# Pairing with a strand and covering a greasy helix

An exposed β-strand offers backbone hydrogen bonds that need a precisely aligned partner, while hydrophobic side chains need a close-fitting cover against water. This site on a glycosyltransferase family 2 protein from Acidobacteriota posed both problems at once to a 64-residue minibinder.

Target sequence: MEHSQPRVSVVTPTFLRPAETLDLLGNLAKQTLLPFEVILVDGAPPEEISTEHAVRRVSNDFPFLIHYRRKGGGTAIQRNFGIDLASGDFIALIDDDVRLQENFLQTIIDVFRSGIGENVDYRL

Starting binder: MSRRRVRFRVGDQLVELEYVDPERNIFRIYVYDPELDEWVEVGAIRAPPEYVDNILKFLYFEPL

Modelled complex:
């Protein structure tokens, strides 16, 4: 029996896509299970400031913690860097151009908590 | 190697988790795109070990 809802950290690599990143934050704010934190790992070179500034302008408007960090070297390096910063129980790696239905995180967490209710949808 | 997958619905979307990294407990997440007739990778999730145990028996289940 569970005693508390697990916390979800979202890790998102991004590269020169401030609009997609902000739209994802808005999409995540609609989740029925809100992320505890969203860790944005920007692979853009330091002279490209648009994503950082866009995120900083709105970071306090969201119902979760937003952490912005720069780390270049490709998506795998960005993901691993974000994983190392995450403090949630689950770590969801979500790309900046992905949009999720409102119950996406809750449903996935429920599958891990109790399995699929009827156990009917296993396919290989 | 056998593929270790589980599928379920999120609203009207069909979602699949593939257990790709047992050492780190990482699952890839796919969503089925009916217009493309293909599974599209949308991300991944790392789960704590106690939660992975809950779904391991379903990952080894025979195909329907």
């Amino acid at each position: 029996m569970e005693h508390s809802q697990p916390r979800v950290s979202v890790v998102t690599p991004t590269f020169l896509r401030p609009a997609e990143t902000l739209d994802l934050l808005g999409n995540l704010a609609k989740q029925t299970l809100l992320p505890f934190e969203v860790i944005l790992v920007d692979g853009a070179p330091p002279e490209e400031i648009s994503t950082e500034h866009a995120v900083r302008r709105v970071s306090n408007d969201f119902p979760f913690l937003i952490h912005y960090r720069r780390k270049g070297g490709g998506t795998a390096i960005q993901r691993n860097f974000g994983i190392d910063l995450a403090s949630g129980d689950f770590i969801a790696l979500i790309d900046d151009d992905v949009r999720l239905q409102e119950n996406f995180l809750q449903t996935i967490i429920d599958v891990f908590r109790s399995g699929i209710g009827e156990n009917v949808d296993y396919r290989l | 190697m056998s593929r270790r997958r589980v599928r379920f619905r999120v609203g009207d979307q069909l979602v699949e988790l593939e257990y790709v990294d047992p050492e780190r407990n990482i699952f890839r997440i796919y969503v089925y795109d009916p217009e493309l007739d293909e599974w599209v990778e949308v991300g991944a999730i790392r789960a704590p070990p106690e939660y992975v145990d809950n779904i391991l028996k379903f990952l080894y289940f025979e195909p329907l």

All structures and binding outcomes here were predicted by computer, not measured.

The binder's fourth strand paired with target I91 and L93, while its sheet and helix covered the target helix running through F104 and F112. Below, positions up to 64 belong to the binder and higher ones to the target, except where target P6 is named. Each mutant was compared with the parent sequence, the best design up to that point.

## A44→V, Y51→H, V52→A

A44 in the fourth strand paired with L93. In the binder's helix, Y51 lay against F90, F112 and R113, and V52 grazed F112. The mutant was predicted to impair binding. V44 and H51 kept the same partners, while A52 lost touch. A smaller, more polar ring may have covered the target's phenylalanines less well.

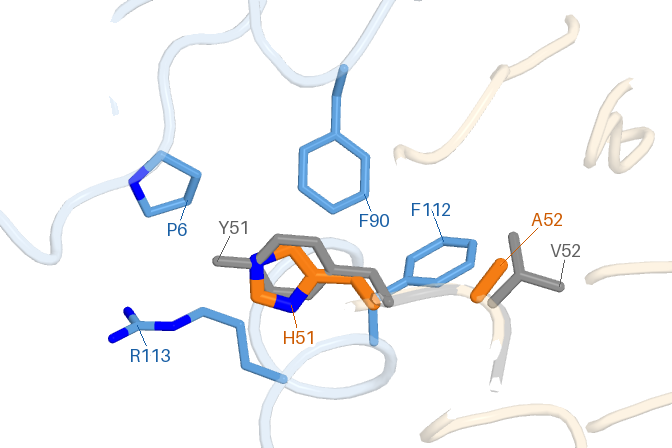
Y51→H and V52→A near target F90, F112 and R113, with old side chains gray, new ones orange and target residues blue. Dashes in these pictures mark polar contacts in a single prediction; some don't hold up in repeat predictions, and the text doesn't count them.

## R7→I, F27→N, Y51→K

R7 in the first strand brushed D121, while F27 in the third joined Y51 against F112. Predicted binding fell sharply, and the binder could not be placed reliably. Replacing two aromatic rings with polar chains probably stripped away much of the cover around F112.

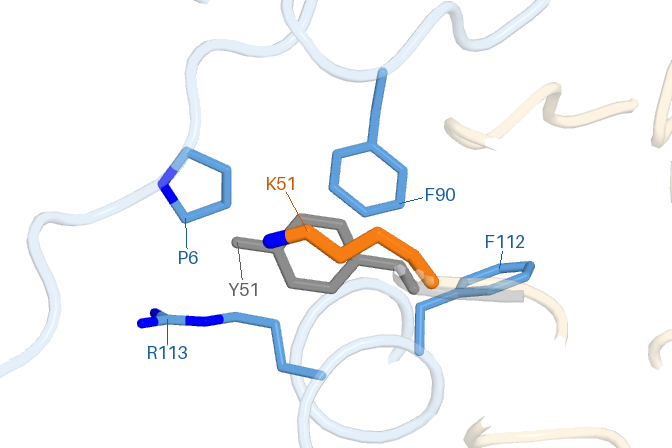
Y51→K with target F90, F112 and R113.

## R5→D, R24→E, P48→Y

First-strand R5 had no stable partner. In the loops, R24 hydrogen-bonded to N80 and P48 rested on D89 and F90. These mutations were predicted to impair binding. D5 gained a salt bridge to R123 and Y48 a backbone bond to D89, but the N80 bond and position 48's contact with F90 disappeared, perhaps outweighing those gains.

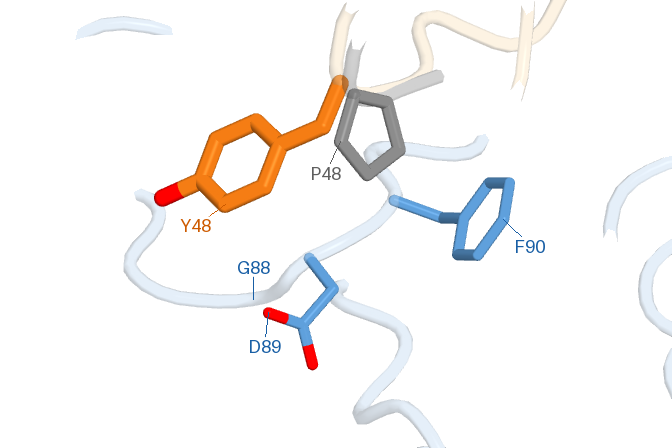
P48→Y beside target G88, D89 and F90.

## V6→I, V10→F, L64→M

Along the first strand, V6 touched Y122 and V10 met N103, F104 and T107; terminal L64 was free. Predicted binding hardly moved. I6 switched to I116, F10 kept N103 and T107, and M64 stayed free. V42 picked up F104, possibly compensating for its loss at position 10.

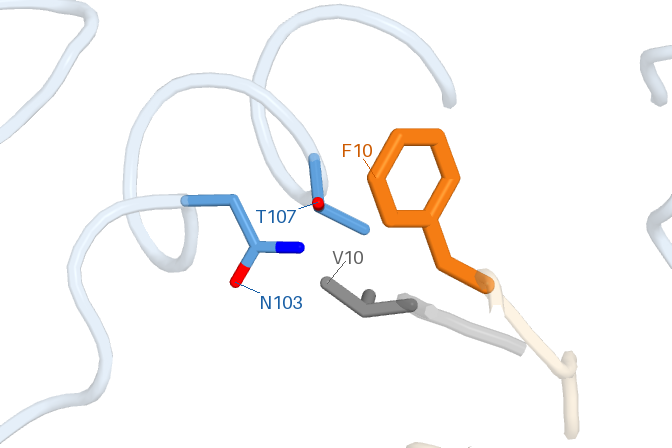
V10→F near target N103 and T107, with the old binder overlaid on the new pose.

## R7→K, F8→W, D12→E, Y51→W

R7 skimmed D121, its neighbor F8 sat on T107, I108 and V111, loop residue D12 bonded to Q101, and Y51 covered F90 and F112. The combination was expected to impair binding. Both tryptophans reached additional residues, but E12 lost Q101, V10 lost F104 and I29 lost I108. The larger rings may have lifted neighboring side chains off the target helix.

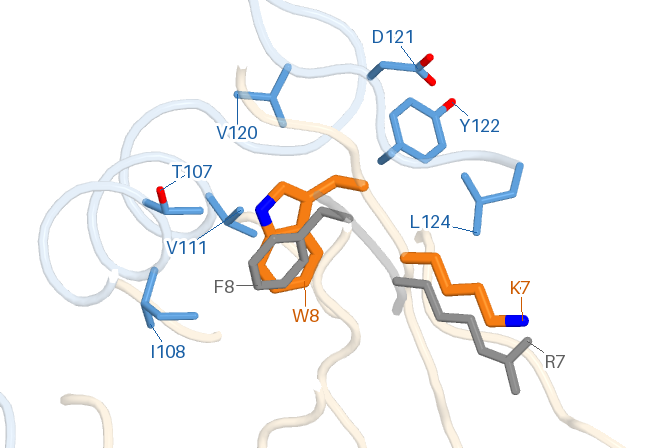
F8→W and R7→K near target T107, I108, V111 and D121.

## D12→Q, V42→S, I45→V, A47→E

D12 bonded to Q101. Along the fourth strand, V42 touched V98, while I45 and A47 both met F90 and F112. A severe impairment of binding was predicted, with no dependable bound structure. A carboxylate pressed against phenylalanines is a plausible cause, although the mutations at 42 and 45 also removed hydrophobic surface.

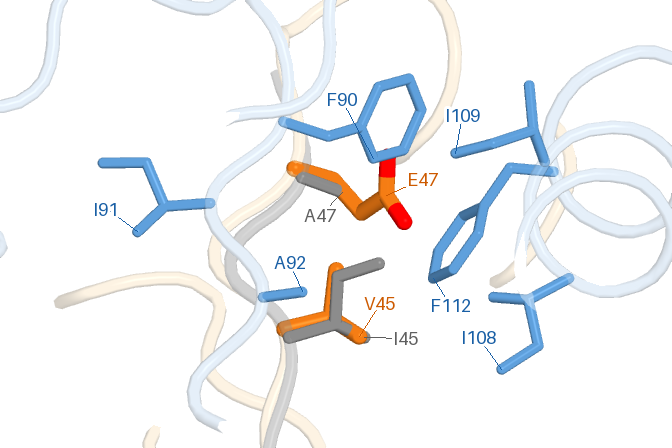
I45→V and A47→E, overlaid on the earlier pose, near target F90, A92 and F112.

## V42→A, A47→Y, V52→M

V42 leaned on V98, A47 tucked against F90 and F112, and V52 just reached F112. This mutant was predicted to impair binding greatly. Y47 kept both phenylalanines, but A42 made only glancing contacts, M52 had no steady partner, and D12 lost Q101. Tyrosine may have been too large for alanine's space.

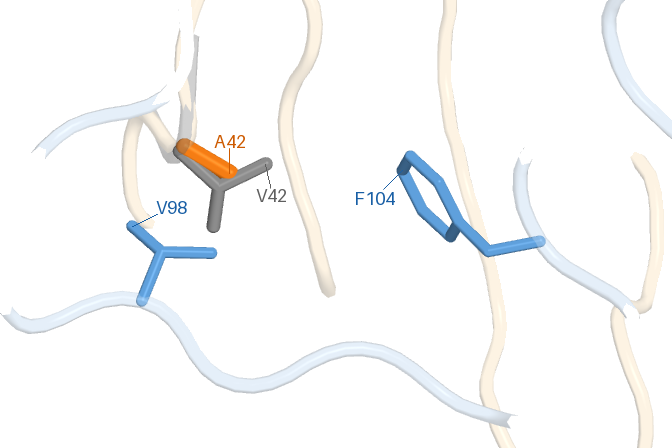
V42→A beside target V98 and F104.

## R3→L, R5→N, F58→N, L59→V

Of these residues, only F58 in the binder's helix held a steady contact, with G115. Computed binding was essentially unchanged. N58 brushed G115 and I116 and the others stayed unengaged, suggesting that the ring at 58 contributed little.

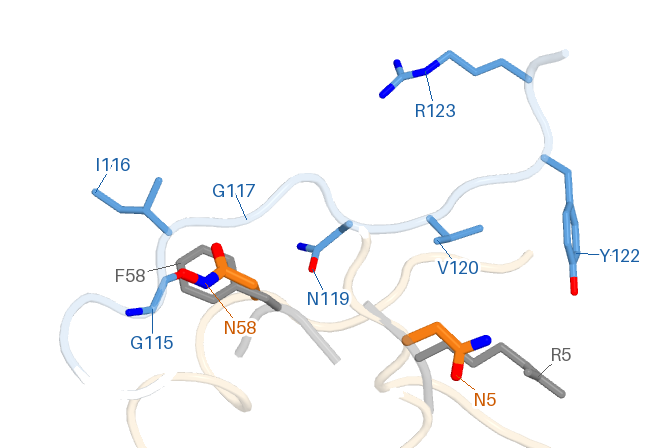
F58→N and R5→N near target G115, I116 and R123.

## G43→D, R46→Y, N54→T

In the fourth strand, G43 grazed L93 and R46 paired with I91; helical N54 bonded to the backbone of F112 and R113. Modelled binding suffered badly. D43 gained a bond to D95 and Y46 reached I83 and L93, but T54 merely touched S114, and V42 left V98. Losing asparagine's hydrogen bonds or partly burying aspartate could explain the drop.

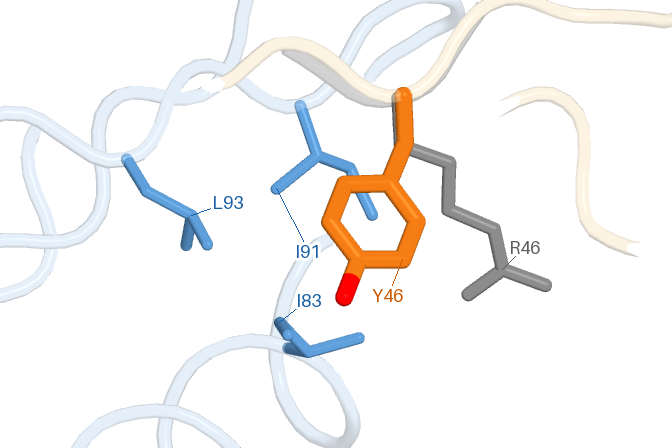
R46→Y with target I83, I91 and L93.

## R46→K, I55→L, E62→N

R46 paired with I91, while in the binder's helix I55 touched V111 and F112 and E62 had no partner. Together, the mutations were predicted to improve binding, and this became the parent sequence. K46 preserved the pairing, L55 kept F112, and N62 remained free. Elsewhere, V6 gained V111, V15 gained F104 and L64 gained L124, hinting at a better overall fit that no single mutation could claim.

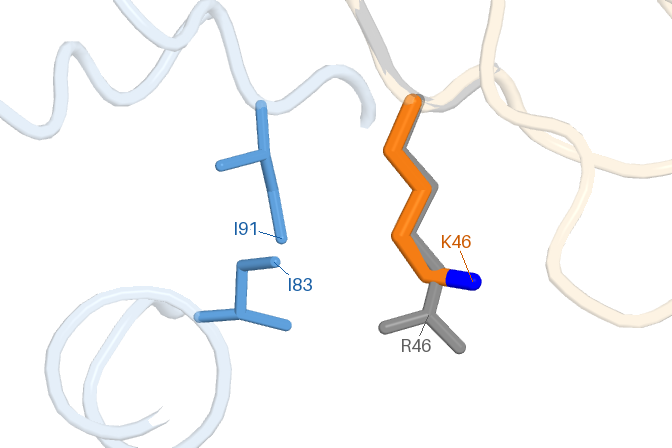
R46→K beside target I83 and I91.

## F8→K, G11→T, F58→G, L64→R

F8 now covered T107, I108, V111 and V120, and loop residue G11 skirted Q101 and N103. F58 met G115, I116 and Y122, and L64 met R123 and L124. The prediction was for impaired binding. K8 and T11 formed hydrogen bonds to S114 and N103, respectively, but K8 kept only V111 of the ring's partners, and G58 and R64 disengaged. The new bonds apparently could not replace the lost packing.

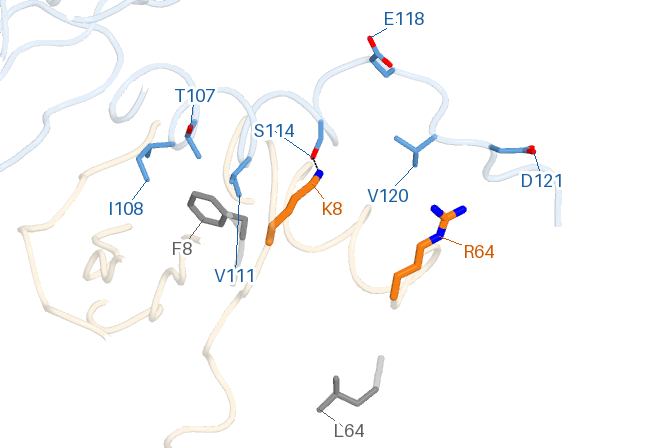
F8→K and L64→R with target T107, I108, V111 and S114.

## L17→M, A44→L, F58→S

Second-strand L17 touched I108 and F112, A44 paired with L93, and F58 lay over G115, I116 and Y122. Predicted binding held level. M17 kept F112, S58 kept G115 and I116, and L44 still paired with L93, probably because a backbone bond depends little on the side chain.

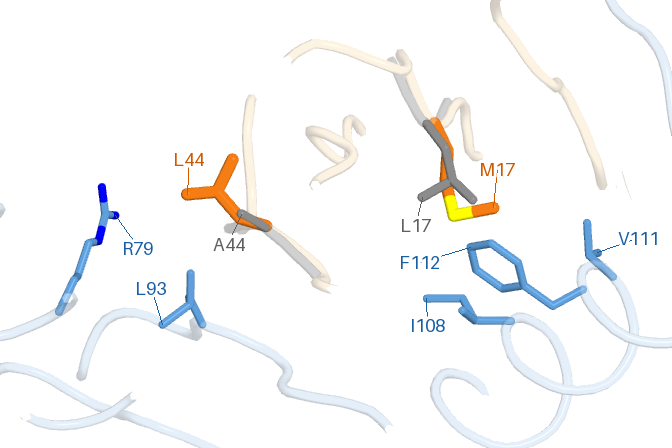
A44→L and L17→M near target L93, I108 and F112.

## V15→T, L17→A, F27→Y, F58→Q

From the binder's sheet, V15 touched F104, while L17 and F27 shared F112; F58 lay by G115. Little changed in predicted binding. T15 and A17 let go and Q58 made only light contact, but Y27 stayed on F112. I45 gained A92 and I108, which may have offset the losses.

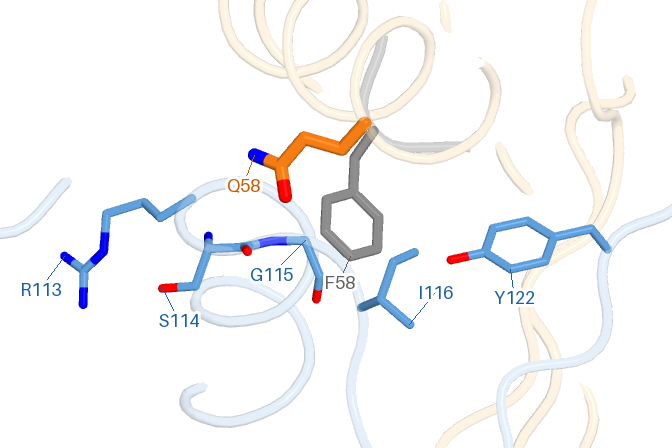
F58→Q near target S114, G115, I116 and Y122.

## R5→M, F8→N, E16→F

Strand residues R5 and E16 had no lasting contacts, whereas F8 lay across the target helix. This set was predicted to impair binding. M5 and F16 found no partners, N8 lost I108 and V120, and N54 lost its bond to R113. A small amide was probably a poor substitute for the ring at 8.

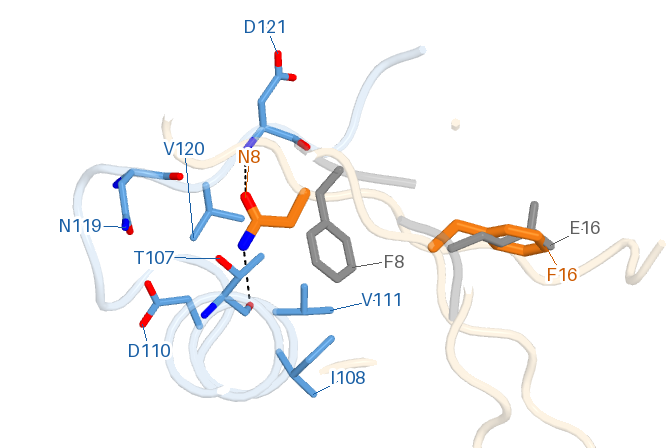
F8→N and E16→F with target T107, I108, V111 and V120.

## R5→V, F8→H, V10→T, A44→Y

R5 was free, F8 and V10 lined the target helix around T107, and A44 paired with L93. Binding was predicted to stay about the same, although the binder shifted. V5 reached V120, H8 retained T107 and V111, T10 hydrogen-bonded to N103 and T107, and Y44 stayed paired. The new bonds may have balanced the smaller ring's reduced coverage.

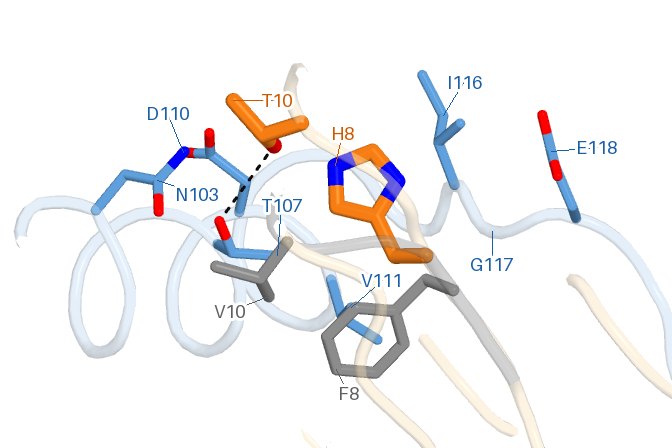
F8→H and V10→T near target N103, T107 and V111.

## R24→E, A47→L, F58→H

R24 bonded to N80, A47 nestled against F90 and F112, and F58 touched G115, I116 and Y122. The result was a large predicted impairment of binding. E24 lost N80 and H58 kept only G115. L47 held both phenylalanines, but I45 lost F112 and I29 lost I108, as though leucine had wedged the surfaces apart.

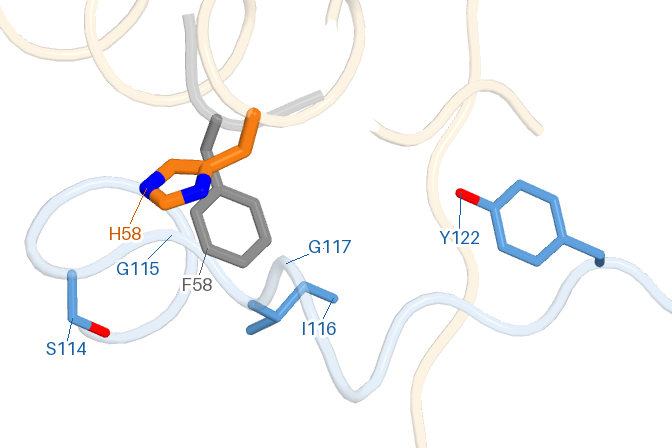
F58→H beside target G115, I116 and Y122.

## A47→M, Y51→W, N62→L, L64→M

A47 and Y51 shared F90 and F112, N62 was free, and L64 touched R123 and L124. Computed binding weakened. M47 kept its partners, W51 reached target P6 and I109 but left F90, L62 found Y122, and M64 detached. I45 again lost F112, consistent with crowding around that ring.

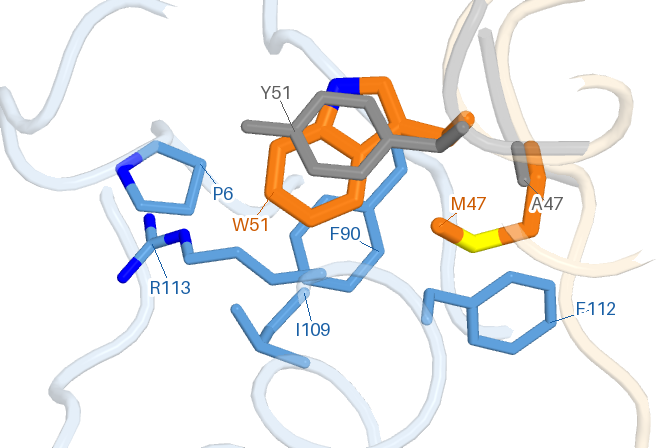
Y51→W and A47→M near target P6, F90, I109 and F112.

## V42→I, N62→V, L64→Q

V42 rested on V98, N62 lacked a partner, and L64 lay against the target's last residues. The mutations were predicted to leave binding much as it was. I42 added F104, V62 met Y122, and Q64 bonded to the L124 backbone, while I29 lost I108. The contacts did not explain why these gains brought no benefit.

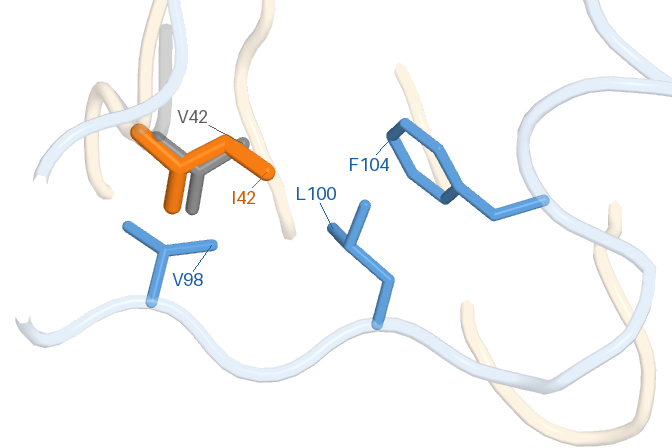
V42→I with target V98, L100 and F104.

## S2→P, R4→Y, L59→I, P63→S

S2 and R4 in the opening loop and P63 at the helix's end had no steady partners; L59 touched Y122. This mutant was predicted to improve binding, and its mutations were kept. Y4 and S63 settled against L124, P2 brushed it, and I59 retained Y122. R5 gained a backbone bond to R123 despite their like charges. The binder's two ends seemed to secure the target's tail together, though no mutation was tested alone.

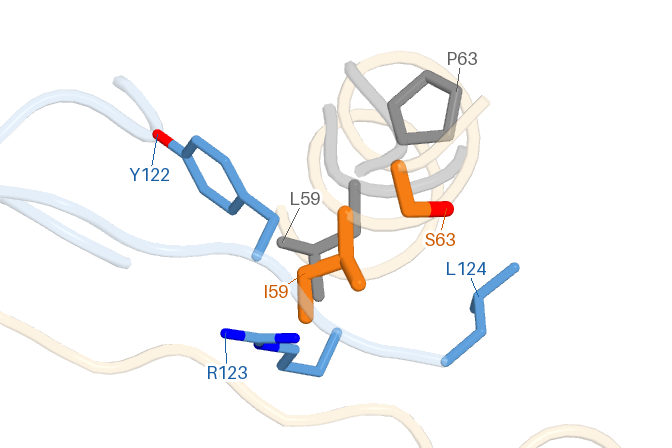
L59→I and P63→S beside target Y122, R123 and L124.

## What this target wants from a binder

That last mutant was the best design overall, predicted to improve binding over the start through S2→P, R4→Y, R46→K, I55→L, L59→I, E62→N and P63→S.

Final binder: MPRYRVRFRVGDQLVELEYVDPERNIFRIYVYDPELDEWVEVGAIKAPPEYVDNLLKFIYFNSL

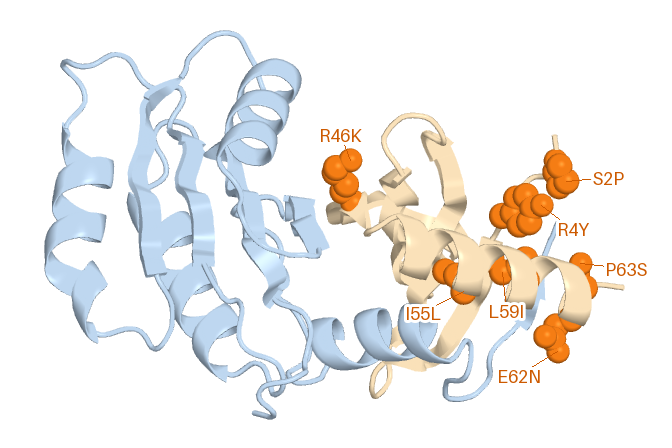
The final complex, with the target pale blue, the binder pale orange and side chains changed from the start as orange spheres.

The predictions favored backbone pairing on both sides of a hydrophobic center. Binder positions 44 and 46 paired with target L93 and I91, and positions 5, 7 and 9 with R123, D121 and E118. Between them, target F90 and F112 were best served by aliphatic side chains at 45 and 55, an aromatic ring at 27, tyrosine at 51 and a small alanine at 47. Phenylalanine at 8 suited the target helix, while D12, R24 and N54 supplied peripheral hydrogen bonds. Y4, I59 and S63 covered the target's tail, and the side chains at 17, 44 and 58 could vary considerably.

Because mutations always came in groups, the warnings are inferences. The predictions argued against enlarging A47, replacing Y51, reversing the charge at R24, or putting lysine, asparagine or tryptophan at 8. They favored keeping the center snug and extending contact along the target's tail.